What makes an antibody Fv suit a thioredoxin family protein from Acinetobacter?

Target, thioredoxin family protein (possibly one domain of it): FQKILAAAPADRAIVVDIYADWCVACQPIEHRILKAPEVQAALAPYYLIKLDLSHYDQSHEALLKQWNILGPPTYLFLNKQQQEIRSLRLTGAFSQQELLQQLGSLSKAKDSN
Starting VH and VL: VH: EVQLVESGGGLVQPGGSLRLSCAASGFTFRGYYMHWVRQAPGKGLEWVAVINPRTGVAAYADSVKGRFTISADTSKNTAYLQMNSLRAEDTAVYYCARDDLRRGIPLDYWGQGTLVTVSS VL: DIQMTQSPSSLSASVGDRVTITCRASQDILDFLAWYQQKPGKAPKLLIYSADTLQSGVPSRFSGSGSGTDFTLTISSLQPEDFATYYCQQNKNFPWTFGQGTKVEIK

This is the structural model for those sequences.
């Protein structure tokens, strides 16, 4: 994960999508919410990192522990300095409107500082 | 058969410490999240903490943050609740319960509970 | 934190009655709502999860409905073994939170 962050573009904020195929609560997010045109448009300015935990291994366990993540679904929102805005983190299932609200807040956080 | 058995409850003075255990059997322990939920005498249910046994990652209710620590030992199929700096308001029956994240079924099996009494 | 409010806090009913208990969340919890039954001196038992899905082994007279902020547990024909306290619980966000409970008593 740190290597993926190091390779990310420096000119945009980052959205991290943590999911797994075995995760029931992830299915509406992956198959409906992320595919909606409004969501696609709202995500376009950001660098999306998808972390697939379907074949869960030691590197995934280390990531979950390091970032204090209980498990999927989890969305992290990082500013252009790759610092997580912890108040925006989505833990557990969420609606399309909740995701759009967080993406709006992420944009305002960039503009504020 | 899924079984959860709590132990370690008892009488303790304010400011004291106690460690609860939750012994699990009948399922693949490391495949489930483990929770503690408490119930003060004559009161409702209050969620206390959760742990992912594979990673040790945990979350806590604000009322217990900094005083309680949830842990798990997958080699013993056992979850623990270390309770420090106990207060009278911590007096409750403490239940452990299983969380089936994969199926989205919260707290599908519960133990019978262990009583903690915090009294001078 | 998401607050869960149950109504009523208690009710009296006769065997055979249709019983309805409501639960309201302080914010949108989608369908991440569970219902539990607790008898005196016993641990809670899961009845319904995902707002409307019956747990295995739970009689079909129990049903759940609702989404968003307003949810209902219905017992279509109350049986002697159904006199208990019922709790709703949101499992959308940590901390998980329960309603204050609804005691169902014999009339």
């Amino acid at each position: 994960f740190q290597k993926i962050l190091a390779a990310a573009p420096a000119d945009r904020a980052i959205v991290v999508d943590i999911y797994a195929d075995w995760c029931v609560a992830c299915q509406p997010i992956e198959h409906r919410i992320l595919k909606a045109p409004e969501v696609q448009a709202a995500l376009a300015p950001y660098y999306l990192i998808k972390l697939d935990l379907s074949h869960y291994d030691q590197s995934h366990e280390a990531l979950l522990k390091q970032w204090n993540i209980l498990g999927p679904p989890t969305y992290l929102f990082l500013n252009k300095q790759q610092q997580e805005i912890r108040s925006l983190r989505l833990t557990g299932a969420f609606s399309q409107q909740e995701l759009l609200q967080q993406l709006g807040s992420l944009s305002k956080a960039k503009d504020s500082n | 058969e899924v079984q959860l058995v709590e132990s370690g409850g008892g009488l303790v003075q304010p400011g004291g410490s106690l460690r609860l255990s939750c012994a699990a059997s009948g399922f693949t322990f490391r495949g489930y999240y483990m929770h503690w939920v408490r119930q003060a005498p004559g009161k409702g249910l209050e969620w206390v903490a959760v742990i992912n046994p594979r990673t040790g990652v945990a979350a806590y209710a604000d009322s217990v943050k900094g005083r309680f620590t949830i842990s798990a030992d997958t080699s013993k199929n056992t979850a623990y609740l270390q309770m420090n700096s106990l207060r009278a308001e911590d007096t409750a029956v403490y239940y452990c319960a299983r969380d089936d994240l994969r199926r989205g079924i919260p707290l599908d099996y519960w133990g019978q509970g262990t009583l903690v009494t915090v009294s001078s | 934190d998401i607050q869960m409010t149950q109504s009523p806090s208690s009710l009296s009913a006769s065997v055979g009655d249709r019983v309805t208990i409501t639960c309201r969340a302080s914010q949108d919890i989608l369908d991440f709502l569970a219902w539990y039954q607790q008898k005196p001196g016993k641990a809670p038992k899961l009845l319904i999860y995902s707002a409307d899905t019956l747990q295995s082994g739970v009689p079909s007279r129990f049903s759940g409905s609702g989404s968003g902020t307003d949810f209902t547990l219905t017992i279509s024909s109350l049986q002697p073994e159904d006199f208990a306290t019922y709790y709703c619980q949101q499992n959308k966000n940590f901390p998980w939170t329960f309603g204050q409970g609804t005691k169902v008593e014999i009339k």

Where does the antibody sit? It covers a surface built from W22 and its neighbours, the helix residues E61, L64 and K65, the loop from N68 to L70, and the stretch from A93 to E98. In the starting model, VH R54 pairs its charge with target E61, and VL K92 does the same with E98. VH Y33 and N52 hydrogen-bond to the backbone of L70, VH L101 and R102 lie against W22, and VL F32 rests on A25 and A93. Residues are numbered sequentially along each chain.

How are the mutants judged? Both the structures and the effect of each change on binding are computed, not measured. Each mutant is compared with the parent, the best design so far.

What happens when VH R102K in CDR-H3 is joined by VL L30V in CDR-L1? Predicted affinity decreases sharply, and the parent stays. R102 lies against W22, while L30 only skims A93, F94 and S95. The mutant has no reliable modelled placement, and since both mutations are mild in character, the contacts do not explain so large a loss.

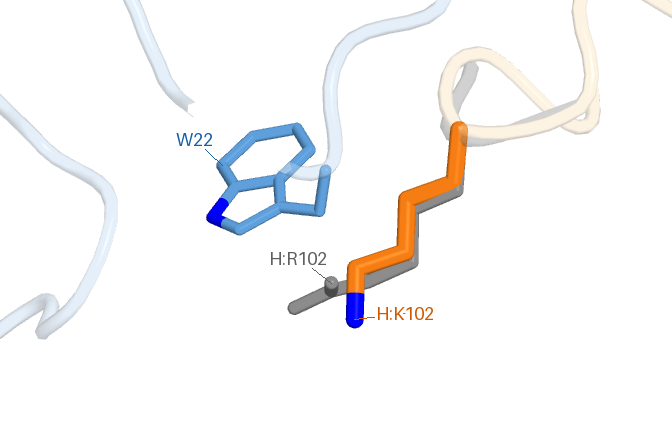
VH R102K beside target W22, with the old side chain gray, the new one orange and the target blue. In every panel, a dashed line is a polar contact in that particular model; some don't hold up in repeat predictions, and the text doesn't count them.

Can VH R54M in CDR-H2 and VL K92D in CDR-L3 be made together? The pair is predicted to be strongly deleterious, so the parent is kept. R54 pairs with E61 and K92 with E98. M54 has no charge to offer, and D92 would probably repel E98, though the new pose is too uncertain to show this.

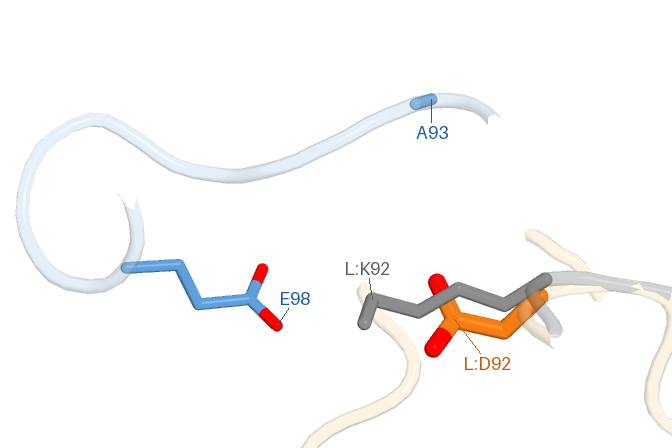
VL K92D near target A93 and E98, with the mutant laid onto the earlier design's pose.

How does VL take F32D in CDR-L1 with F94L in CDR-L3? Computed binding goes down a great deal, and neither mutation is carried forward. F32 rests on A25 and A93, and F94 on L70. A charged D32 probably fits poorly beside two alanines, but the model does not settle on a pose, and the two effects cannot be separated.

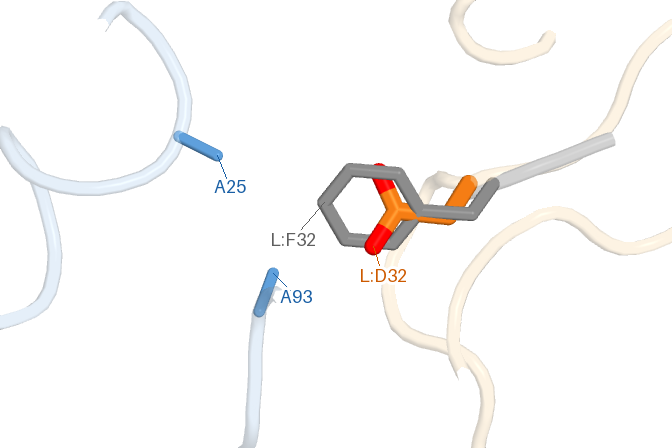
VL F32D near target A25 and A93.

And VH T55Q in CDR-H2 with L101F in CDR-H3? Together they are predicted to be beneficial, and both enter the parent. T55 touches E61 and L64; Q55 touches L64 and K65, and its side chain hydrogen-bonds to the backbone of I69 and L70. F101 stays against W22, where an aromatic partner may suit the tryptophan. VH R30 also gains a salt bridge with E61. Which mutation matters more is unknown.

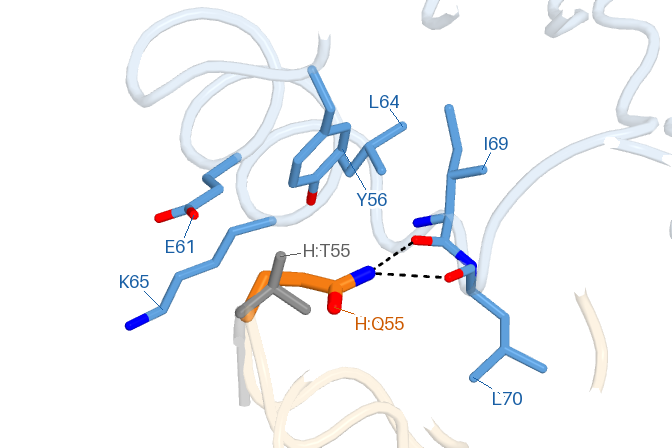
VH T55Q among target Y56, E61, L64, K65, I69 and L70.

Would VL K92Y, paired with F94L, do as well by trading charge for an aromatic ring? This mutant is expected to reduce affinity, and the parent stands. Y92 gains plenty: it touches A93 and F94 and hydrogen-bonds to the backbone of A93, F94 and S95. It gives up the salt bridge with E98, however, and that lost charge pairing may outweigh the gains. L94 keeps only slight contact with L70 and T91.

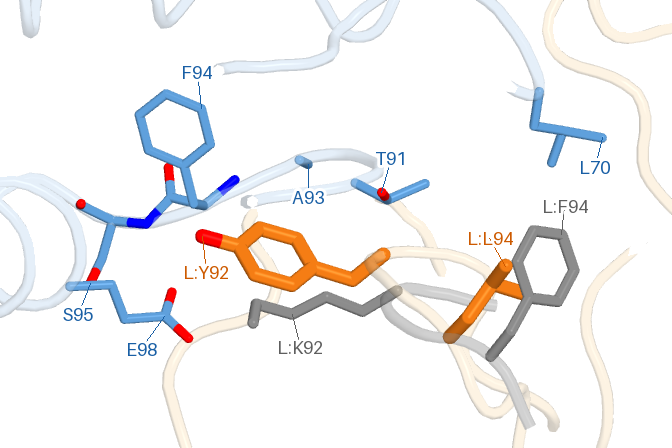
VL K92Y and F94L with target L70, T91, A93, F94, S95 and E98.

What if two neighbouring arginines in CDR-H3 change, as VH R102H/R103N? The pair is predicted to be very harmful, and the parent is unchanged. R102 lies on W22, whereas R103 only grazes V24. H102 is shorter than arginine and may cover the tryptophan less well, but no trustworthy pose confirms it.

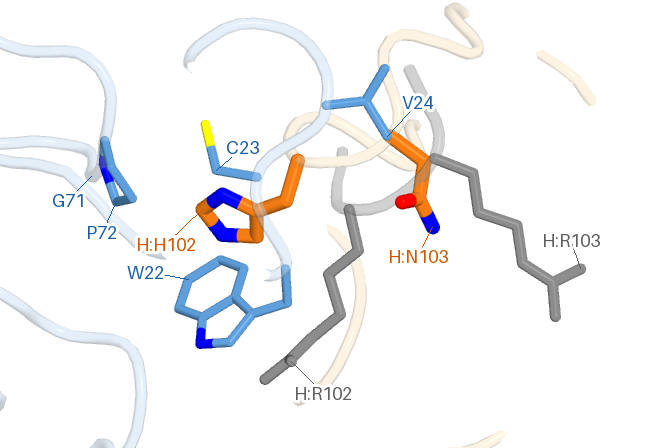
VH R102H and R103N near target W22, C23, V24, G71 and P72.

Does a greasy side chain work better there, as VH R102L, alongside VL F32T? Predicted affinity decreases, and the parent remains. L102 still touches W22 and even adds P72, while T32 has little hold on A93. The clearer losses lie elsewhere: the R30 salt bridge with E61 and the contact of F101 with W22 both vanish, which may account for the drop.

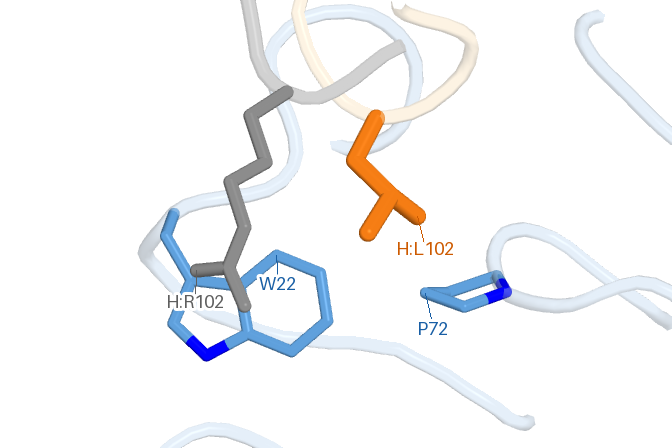
VH R102L near target W22 and P72.

How much does positive charge near E61 matter, if VH R30L in CDR-H1 and R54N in CDR-H2 remove it? Computed binding goes down steeply, so both arginines stay. Each forms a salt bridge with E61 in the parent. Neither leucine nor asparagine can replace that charge, a likely reason for the loss, although the mutant's own pose is unclear.

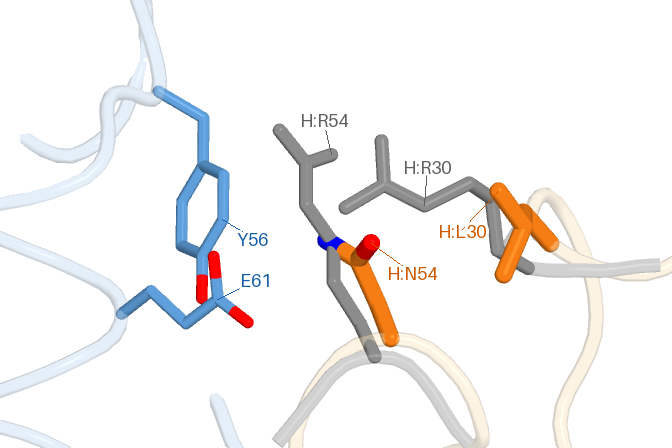
VH R30L and R54N near target Y56 and E61.

What does returning VH position 55 to threonine, as Q55T, do together with VL F94L? The pair is expected to enhance affinity greatly, and both mutations join the parent. On paper this is surprising. T55 touches E61 and L64 but loses the hydrogen bonds of Q55, and L94 makes only light contact with L70. The contacts do not explain the gain, nor show which mutation brings it.

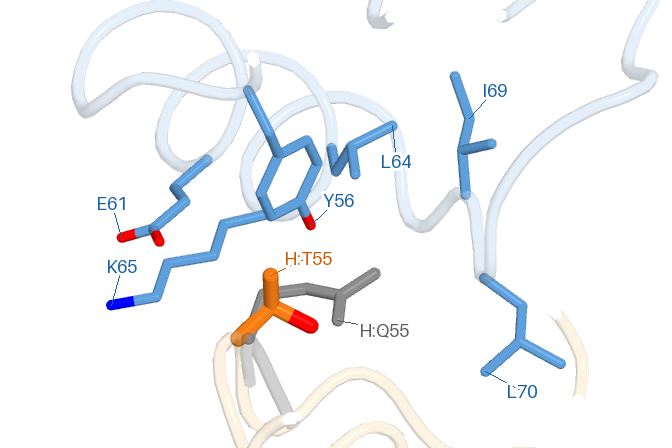
VH Q55T among target Y56, E61, L64, K65, I69 and L70.

Can CDR-H1 of VH accept R30F together with Y33G? The mutant is predicted to be severely deleterious, and the parent is retained. R30 pairs with E61, while Y33 rests on L70 and hydrogen-bonds to its backbone. Phenylalanine carries no charge and glycine has no side chain, so both interactions are probably lost, though the model gives no firm pose.

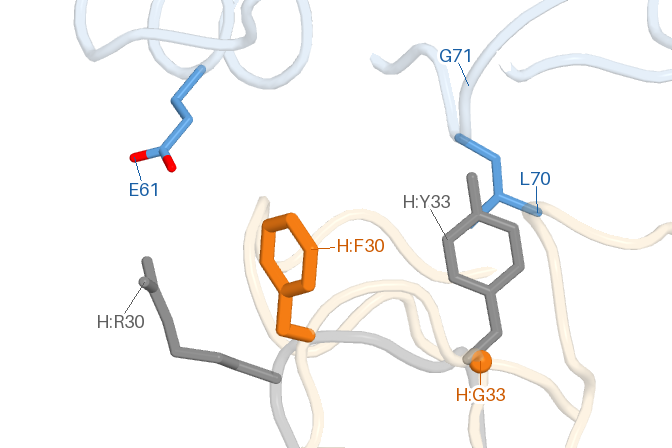
VH R30F and Y33G near target E61, L70 and G71, with the mutant laid onto the earlier design's pose.

What follows from VH F101H in CDR-H3 and VL F32S in CDR-L1? Predicted affinity increases, and both become part of the parent. H101, still aromatic, stays against W22. S32 makes far less contact than F32 did, but VL L30 now rests on A93, perhaps because the smaller serine leaves it room. VH V57 gains contact with K65, while VL N93 loses a hydrogen bond to the backbone of T91. The two contributions remain entangled.

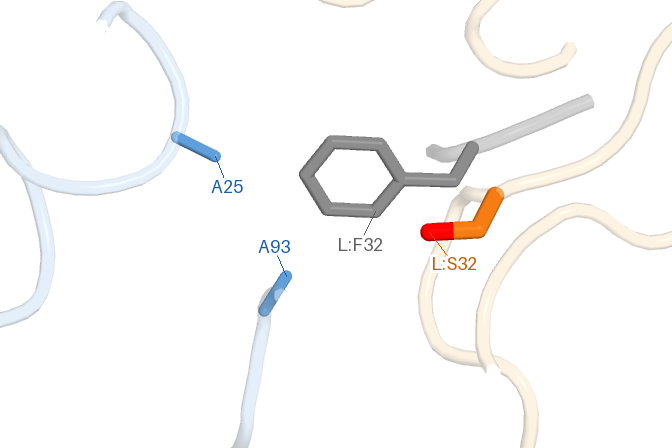
VL F32S near target A25 and A93.

Does undoing one of those changes, with VH H101F, combine well with VL K92Y? It is predicted to be highly harmful, and H101 and K92 stay. F101 still covers W22, and Y92 touches A93, but the salt bridge with E98 is gone. VH V50 and N52 also lose L70, and R54 loses a hydrogen bond to the backbone of Y56. The missing charge at VL 92 is one plausible cause.

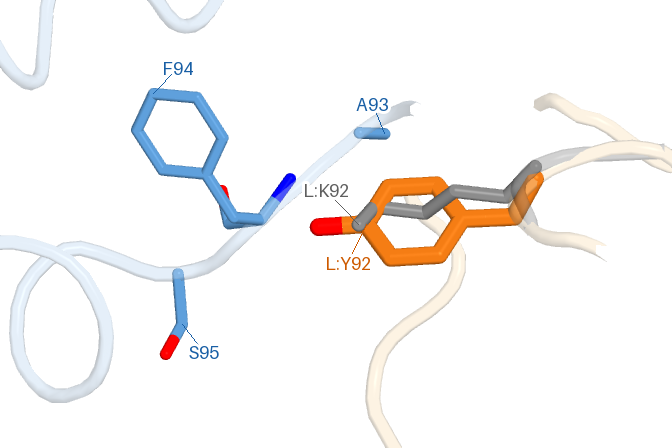
VL K92Y near target A93, F94 and S95, with the old binder laid onto the new pose.

Is VL K92Y any better beside VH D108E in CDR-H3? Computed binding again falls far, and the parent holds. D108 has no steady contact with the target, and glutamate keeps its charge, so suspicion leans towards losing the K92 salt bridge with E98. That remains an inference, because the pose is unreliable.

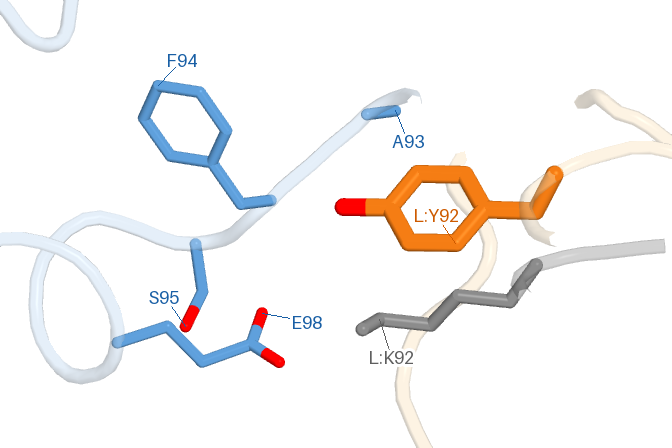
VL K92Y near target A93, F94, S95 and E98.

Could a smaller polar residue serve instead, as VL K92N, with VH N52Q in CDR-H2? The mutant is expected to reduce affinity markedly, so neither mutation is kept. N92 cannot pair its charge with E98 as lysine does. N52 hydrogen-bonds to the backbone of L70, and the longer Q52 may not fit the same spot, but no dependable pose shows either effect.

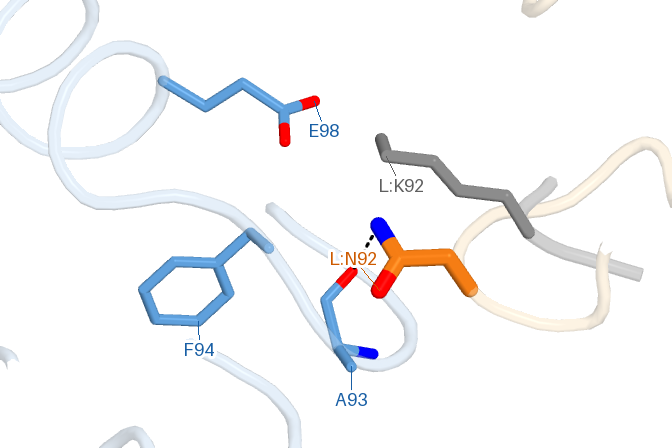
VL K92N near target A93, F94 and E98.

What do VH H101Y and R102K do side by side in CDR-H3? They are predicted to be neutral, and the parent stays as it is. Y101 and K102 both still lie against W22, and position 102 keeps its backbone hydrogen bond with V24. Tyrosine preserves the aromatic ring and lysine the positive charge, which fits the absence of change.

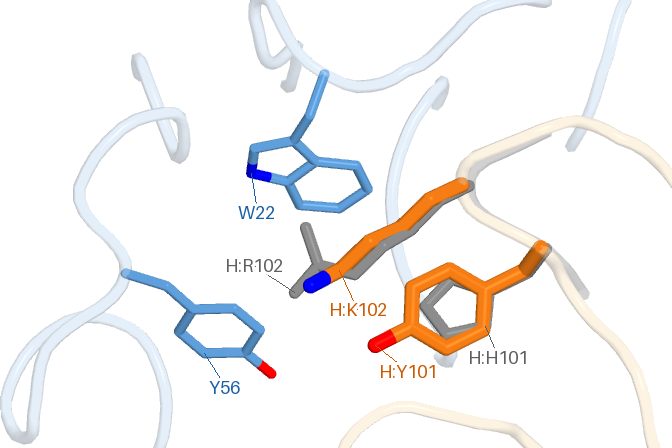
VH R102K and H101Y near target W22 and Y56.

Which design is best overall? It is the mutant that brought in VH F101H and VL F32S. Relative to the start it carries VH L101H and VL F32S/F94L, with VH T55 back in place, and its predicted affinity is far higher.

Best design, VH and VL: VH: EVQLVESGGGLVQPGGSLRLSCAASGFTFRGYYMHWVRQAPGKGLEWVAVINPRTGVAAYADSVKGRFTISADTSKNTAYLQMNSLRAEDTAVYYCARDDHRRGIPLDYWGQGTLVTVSS VL: DIQMTQSPSSLSASVGDRVTITCRASQDILDSLAWYQQKPGKAPKLLIYSADTLQSGVPSRFSGSGSGTDFTLTISSLQPEDFATYYCQQNKNLPWTFGQGTKVEIK

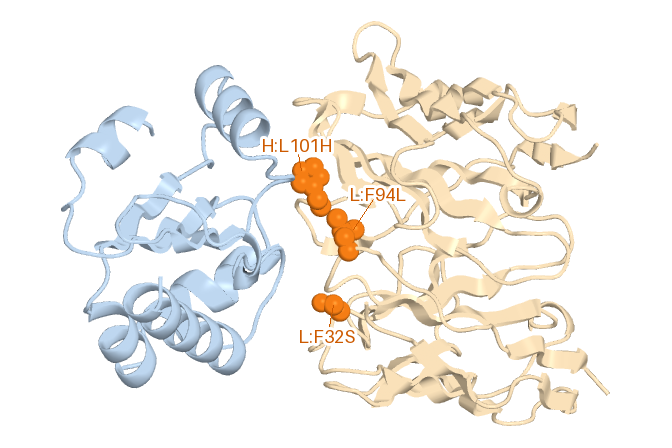
The whole final complex, with the target pale blue, the binder pale orange and the side chains that differ from the start as orange spheres.

What, then, does this target want from a binder? The predictions favor positive charge facing its two glutamates: arginine at VH 30 and 54 for E61, and lysine at VL 92 for E98. Every replacement tried at these positions lowers predicted affinity, always with a second mutation present. Around L70, they favor keeping VH Y33 and N52, each tested only once and in a pair. Against W22, they favor an aromatic residue at VH 101, with histidine in the best design, and a long, positively charged one at VH 102. Lysine at 102 is neutral in one pair but part of a large loss in another, so arginine looks safer. Near A93, a small serine at VL 32 belongs to a gain, while aspartate and threonine there appear in losses. Threonine at VH 55 and leucine at VL 94 also sit in the best design, though their separate effects are unresolved. What to avoid, above all, is giving up the charges that face E61 and E98, even for a residue that seems to add contacts.